The target was an ABC transporter family protein: MIELDAVHRRYEMNGQAVNALAGVDLKIAAGEFVAITGASGSGKSSLLNILGCLDRPTRGRYLIEGRDVAALDDEAASDIRNRRIGFVFQSFHLLPRLSVMENVLLPLRFNREPPPGSVERARELLARVGLGERSEHRPSELSGGQQQRAAIARALLLRPALLLADEPTGNLDSKSAADVLDLIEEVHDGGQTVVLVTHDRDLAARAPREVRLHDGKVDHDSAA

The starting minibinder was: GDRELDALDLPAELDDKEMNKIWMMFLMAMKRGAETGSMELYMEDLDKVAEEIEKLVEEKRAQ

Co-folded model of the target and the binder:
């Protein structure tokens, strides 16, 4: 479960105060698939950074799994980011000098006490995303769509509370984009909470719920 | 350069706080690379990650 309660984000740019988020209220139940949309300057990127624990609210509360991330010290918030949030980005999906398997295992390398069975889970995830026979390949030997499927496997390794995808098909041809979206839908159908941040209308339509931002606030929520 | 991703073989002596810092740096490198579309900026950020790992390892071994 994700809950934002009056979340604000304010910073300075060129000596001017910018209210990137100006009071966001949003609840996302476990297992939901939500598309967050909005025009340039709507606060979409700032909200993604807050949800991913890449940035902190200047005011308000952000609860994930009942813990208020905005009230945690940096170490505790970083632990949630590392263990409880899986990330999928638009491009540069994988680290180029690591094999596919090494990329999928990357979150595990940042854990001193990894969950037992994590290597076998990585193999299972690679098989699920259609890359079981490519685990020892390098990213340069994969298509962009295959690289993104490996990035999704990496994001799922530690069984995150939230899969956060930022324009995950933005650099893919239409066939590869559809395949990646089908995979995200399958992952969601398996019970994963998914938040998809996008400006693409067709991509947002794949999610059963759309939350649209305007001027740092929720303008429309299809579940309201 | 030659300090790139090979420095990602994290030594066991790093603690959770240090590992979380490096993970954050990786996420930010990938995010900035995706936002800019620049392989050059992405590789520069990965070099900074490698430098930070080297710095942390050296500090641990000096103790």
């Amino acid at each position: 479960m994700i809950e934002l309660d009056a979340v604000h984000r304010r910073y300075e740019m060129n000596g001017q105060a910018v209210n990137a988020l100006a009071g966001v209220d949003l609840k996302i139940a476990a297992g939901e698939f939500v598309a967050i949309t909005g025009a340039s300057g709507s606060g979409k990127s700032s909200l993604l950074n807050i949800l991913g624990c890449l940035d902190r609210p200047t005011r308000g509360r952000y609860l994930i799994e009942g813990r208020d991330v905005a009230a945690l010290d940096d170490e505790a918030a970083s632990d949630i980011r590392n263990r409880r949030i899986g990330f999928v980005f638009q491009s540069f999906h994988l680290l180029p000098r690591l094999s596919v398997m090494e990329n999928v295992l990357l979150p595990l390398r940042f854990n001193r006490e990894p969950p037992p069975g994590s290597v076998e889970r990585a193999r299972e995830l690679l098989a699920r995303v259609g890359l079981g026979e490519r685990s020892e390949h390098r990213p340069s030997e994969l298509s962009g769509g295959q690289q993104q499927r490996a990035a999704i496997a990496r994001a799922l390794l530690l069984r995150p509370a939230l899969l956060l995808a930022d324009e995950p098909t933005g650099n893919l041809d239409s066939k590869s984009a559809a395949d990646v979206l089908d995979l995200i839908e399958e992952v969601h159908d398996g019970g994963q909470t998914v938040v998809l941040v996008t400006h693409d209308r067709d991509l947002a339509a794949r999610a059963p719920r759309e939350v649209r931002l305007h001027d740092g606030k929720v303008d429309h929520d299809s579940a309201a | 350069g030659d300090r790139e991703l090979d420095a990602l073989d994290l030594p066991a002596e790093l603690d959770d706080k240090e590992m979380n810092k490096i993970w954050m740096m990786f996420l930010m490198a990938m995010k900035r690379g995706a936002e800019t579309g620049s392989m050059e900026l992405y590789m520069e950020d990965l070099d900074k990650v490698a430098e930070e790992i080297e710095k942390l390892v050296e500090e641990k071994r000096a103790q």

Every structure and binding effect here was predicted by computer, and none was measured.

The first mutant was Met30→Phe, in the binder's second helix, and the predicted binding verdict was an improvement. Methionine had touched only the target's Phe89. The ring kept that contact and also reached the target's His93, Leu95 and Arg154, probably because a broad aromatic face filled the site better. Although binder Trp23 lost a hydrogen bond to target Asn82, this mutant became the incumbent, the design to build on and beat.

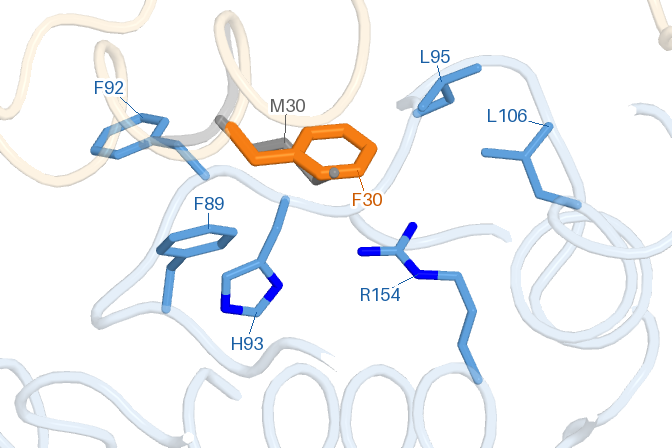
Met30→Phe, with the old side chain in gray, the new in orange, and target residues including Phe89, His93, Leu95 and Arg154 in blue. Each close-up shows one of several predicted models, with close polar atoms joined by dashes; a bond that most other predictions lack is treated as absent in the text.

Once Leu10→Lys + Phe30→Glu was considered, binding was expected to decrease relative to the incumbent. In the first helix, lysine gave up leucine's contact with target Phe110. Glutamate still met the target's Phe89 and formed a salt bridge with Arg154, but let go of His93 and Leu95. Lost nonpolar packing may have outweighed the new charge pairing, though neither swap could be blamed alone.

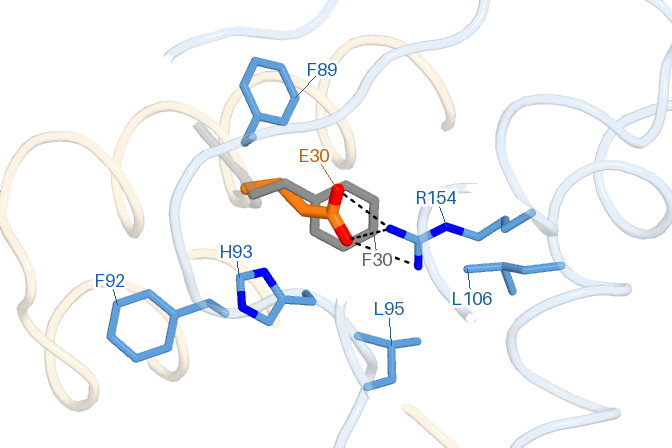
Phe30→Glu beside target Phe89, His93, Leu95 and Arg154.

The computed effect of Met19→Glu on binding was strongly detrimental. This second-helix methionine had lain against the target's Phe110 and Arg112. Glutamate stayed on Phe110 but traded the Arg112 packing for a hydrogen bond to its backbone, apparently poor compensation for placing a charge against an aromatic ring.

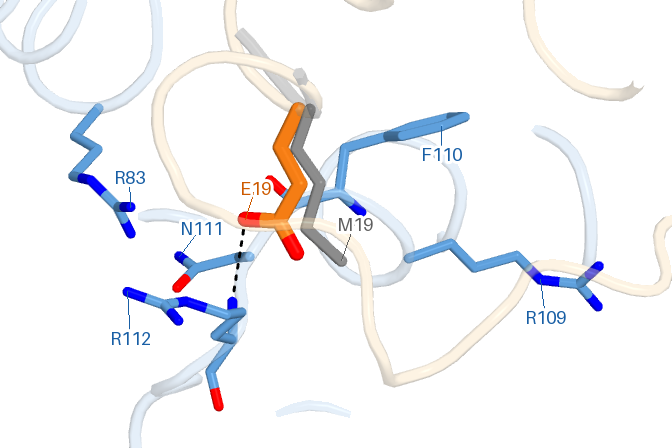
Met19→Glu near target Phe110, Asn111 and Arg112.

It was Asp16→Gln + Gly33→Leu that was evaluated next, and the result was a tighter predicted binder than the incumbent. Early in the second helix, aspartate had formed a salt bridge with target Arg112; glutamine instead hydrogen-bonded to the target backbone at Phe110 and Arg112. Toward the helix's other end, glycine had only grazed the target, whereas leucine rested on its Ser91 and His93. Either swap or both could have supplied the gain, and both went forward in the new incumbent.

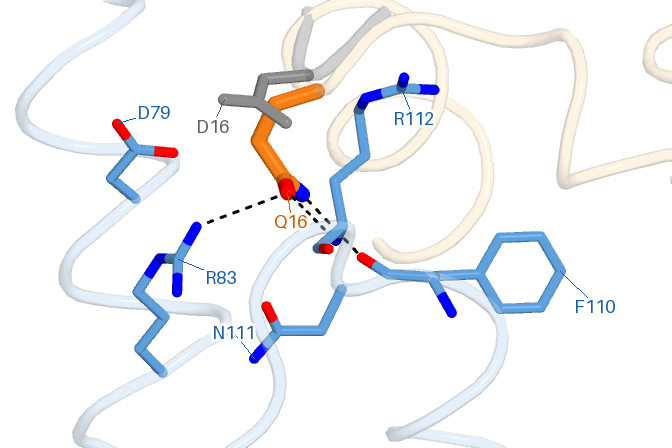
Asp16→Gln with target Asp79, Arg83, Phe110 and Arg112.

With Leu5→Lys, the predictions said, the binder might well hold the target far less avidly. This first-helix side chain moved from the target's Arg97 to its Leu98, perhaps because like charges repelled. Farther away, binder Phe26 came off target Leu95 and binder Phe30 off target Arg154, suggesting that the disturbance had spread.

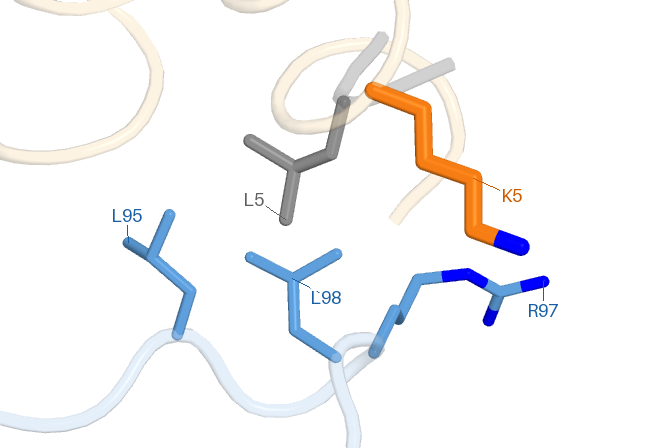
Leu5→Lys beside target Leu95, Arg97 and Leu98.

The way I saw it, Met24→Asp + Ala34→Gly was a large loss for modelled binding. Both swaps lay in the second helix. Methionine had covered the target's Leu54 and Arg81; aspartate left Leu54, making a hydrogen bond to target Ser78 and a salt bridge with Arg81. Glycine lost the backbone hydrogen bond that alanine had made to target Ser91. The whole binder also shifted, and the cost could not be divided between the swaps.

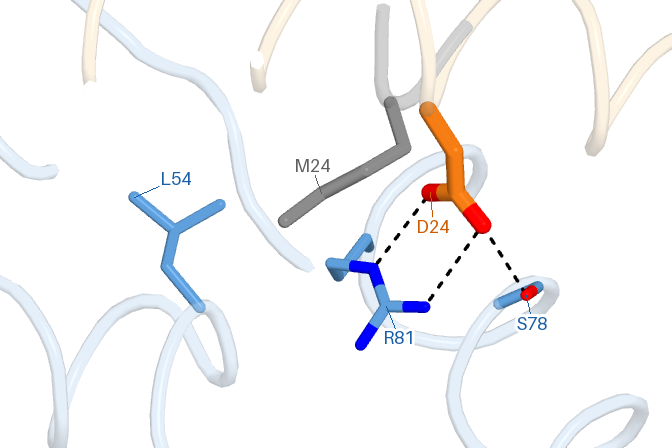
Met24→Asp among target Leu54, Ser78 and Arg81.

For Leu27→Glu, the predicted binding verdict was much worse. From the middle of the second helix, leucine had nestled against the target's Leu54, Arg81 and Phe87. A carboxylate presumably suited that largely greasy patch poorly, but the mutant could not be placed reliably on the target, so its contacts remained unknown.

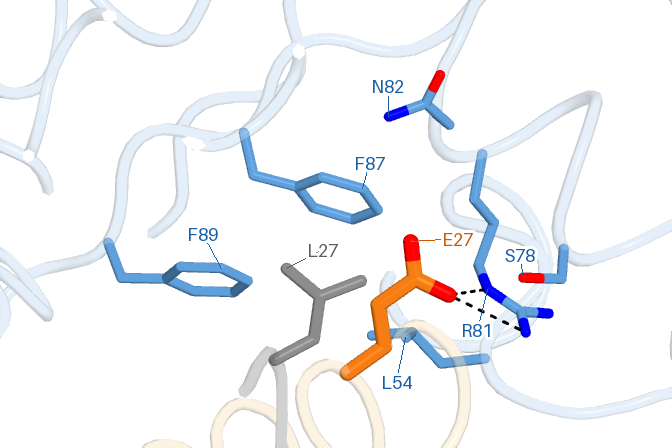
Leu27→Glu with target Leu54, Arg81, Phe87 and Phe89.

Once Met19→Gly was introduced, binding was expected to fall far below the incumbent's. Methionine had spanned the target's Phe110, Asn111 and Arg112, while glycine scarcely reached Phe110. Taken with the glutamate mutant, this suggested that the position needed both bulk and nonpolar character.

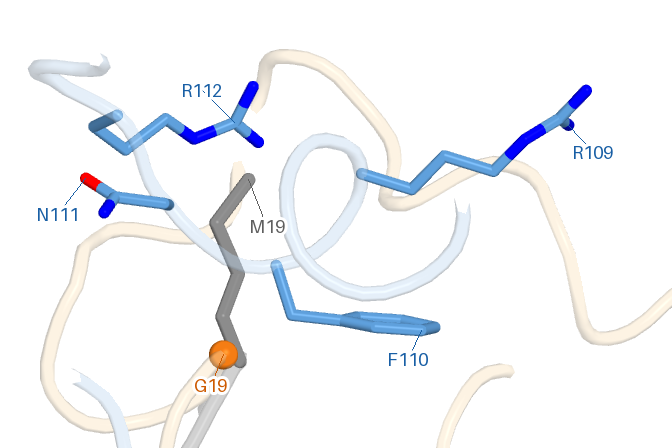
Met19→Gly alongside the target stretch from Arg109 to Arg112.

The modelled effect of Leu8→Gln on binding was detrimental. From the first helix, leucine had contacted the target's Leu98, Leu106, Arg109 and Phe110. Glutamine found no lasting partner, probably because its amide was a poor match for so much hydrocarbon.

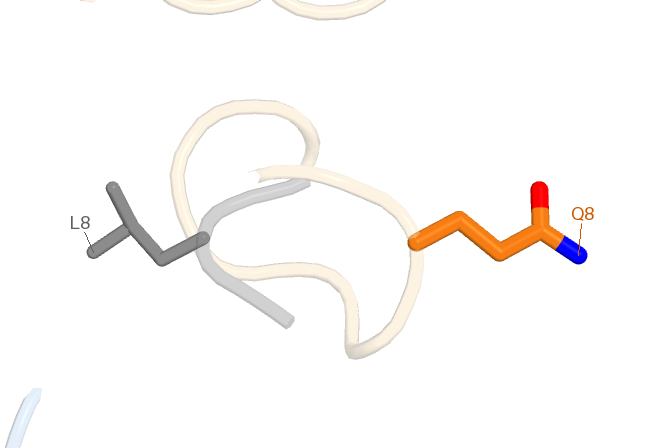
Leu8→Gln, with the old binder laid onto the new pose and no target residue near enough to draw.

It was then the turn of Ile22→Glu, which gave a far looser predicted binder than the incumbent. This second-helix isoleucine had leaned on target Phe110. No trustworthy arrangement emerged for the mutant complex, so the cost of burying a charge there was only a plausible explanation.

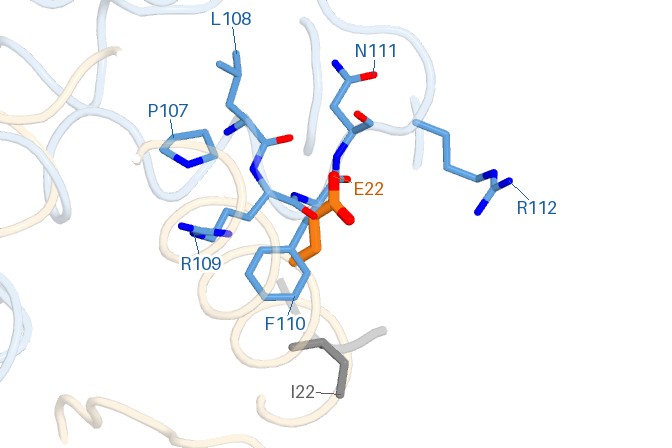
Ile22→Glu, laid onto the earlier design's pose, beside the target stretch from Pro107 to Arg112.

With Leu33→Gln, the binder was predicted to grip the target much less avidly. Glutamine made a hydrogen bond to target Ser91 but surrendered leucine's packing against that residue and target His93. Even beside polar residues, a snug nonpolar side chain seemed to be worth more than a hydrogen bond.

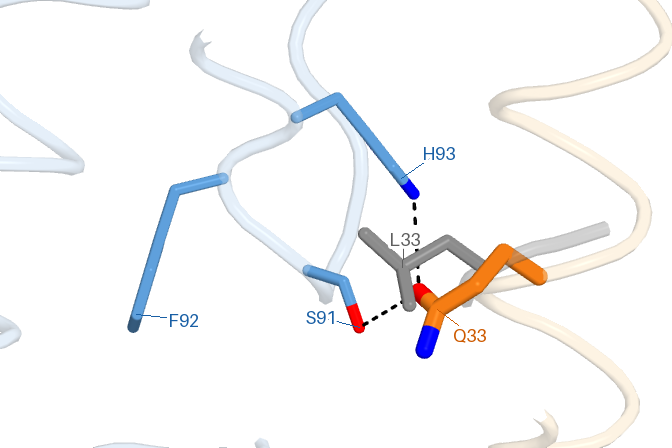
Leu33→Gln next to target Ser91, Phe92 and His93.

As I read the prediction, Gln16→Leu was a heavy loss for binding. Glutamine's amide had bonded to the target backbone at Phe110 and Arg112. Leucine, whose side chain cannot form hydrogen bonds, merely brushed target Glu75. Here polar chemistry appeared to be what mattered.

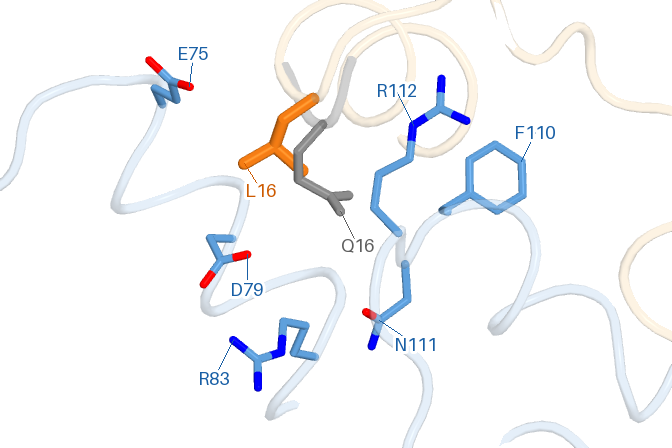
Gln16→Leu with target Glu75, Phe110 and Arg112.

The computed binding verdict on Lys17→Phe, in the second helix, was a sharp decline. Both side chains touched target Glu75, so the local contacts did not explain it. Removing a positive charge near that acid may have contributed, as may losses elsewhere, including binder Met28's contact with target Leu54.

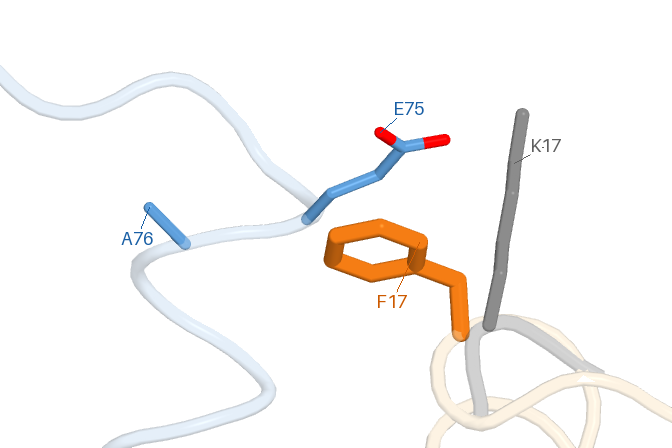
Lys17→Phe beside target Glu75 and Ala76.

Once Ile22→Met was in place, binding was expected to drop steeply relative to the incumbent. Methionine still touched target Phe110, but binder Phe30 lost target Arg154 and binder Leu33 lost target Ser91. Since glutamate had also fared badly here, the site seemed to favor isoleucine's branched shape as well as its greasiness.

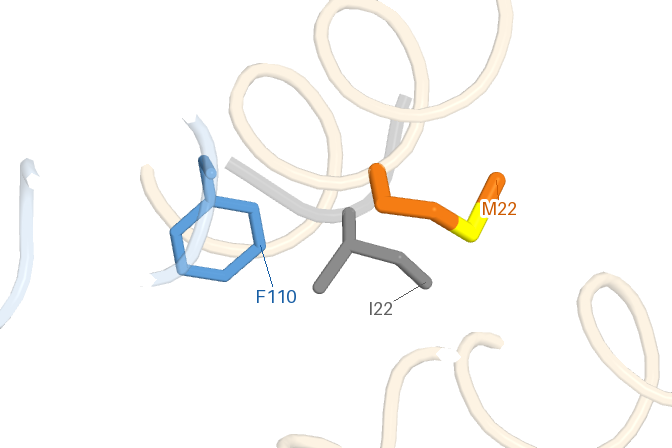
Ile22→Met against target Phe110.

The predicted effect of Leu46→Val on binding was unfavorable. From the third helix, leucine had reached target Leu95. Valine, a carbon shorter, made no stable contact, and binder Phe26 slipped off Leu95 too. The difference was probably one of reach.

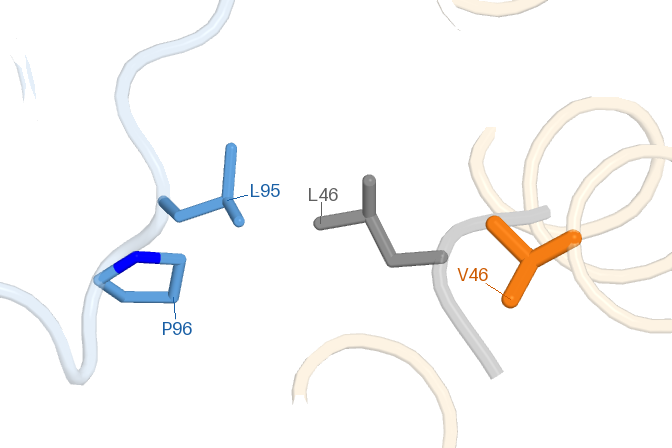
Leu46→Val near target Leu95 and Pro96.

It was Pro11→Ala that came next, and the result was computed to bind more tightly than the incumbent. Proline, late in the first helix, had only skimmed target Arg109, whereas alanine settled against target Phe110. Binder Asp9 gained a salt bridge with Arg109, and binder Trp23 also met Phe110. Removing proline's backbone constraint may have let the helix sit more comfortably, and the swap was kept.

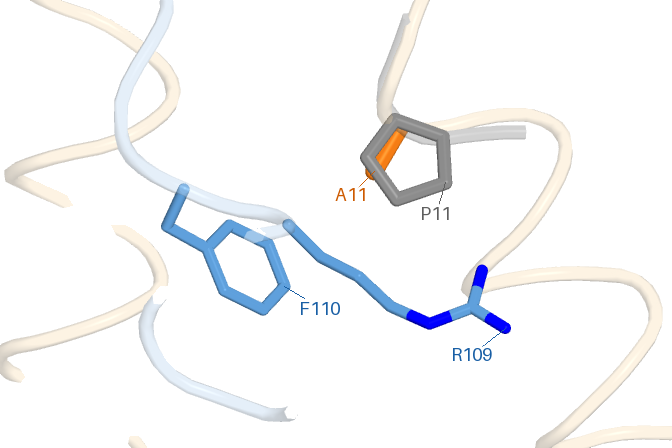
Pro11→Ala beside target Arg109 and Phe110.

The best design overall thus carried Pro11→Ala + Asp16→Gln + Met30→Phe + Gly33→Leu. It was predicted to bind far better than the start, with a confidently modelled interface, and its sequence was: GDRELDALDLAAELDQKEMNKIWMMFLMAFKRLAETGSMELYMEDLDKVAEEIEKLVEEKRAQ

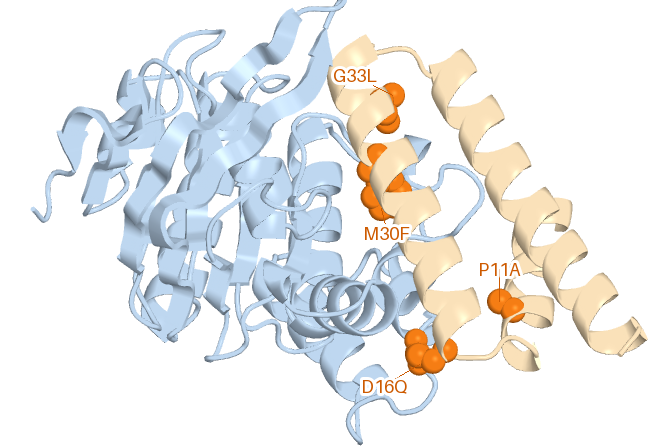
The final complex, with the target in pale blue, the binder in pale orange and the side chains that differ from the start as orange spheres.

So what did this target want from a binder? The predictions favored well-fitted nonpolar side chains across most of the interface. Around the target's Phe110, that meant the binder's Leu8, a long Met19, a branched Ile22, and alanine over proline at position 11. Along the target loop from Phe89 to Leu98, it meant an aromatic ring at binder position 30 and leucines at 5, 33 and 46. Near the target's Leu54, Arg81 and Phe87, it meant binder Leu27 and probably Met24, which was never changed alone.

The predictions favored polar residues at particular spots: binder Gln16, whose amide reached the target backbone, and binder Lys17, beside target Glu75. They disfavored making those positions greasy, shortening side chains that reached the target, and putting charges or amides into the nonpolar contacts, even when a new salt bridge or hydrogen bond came in exchange.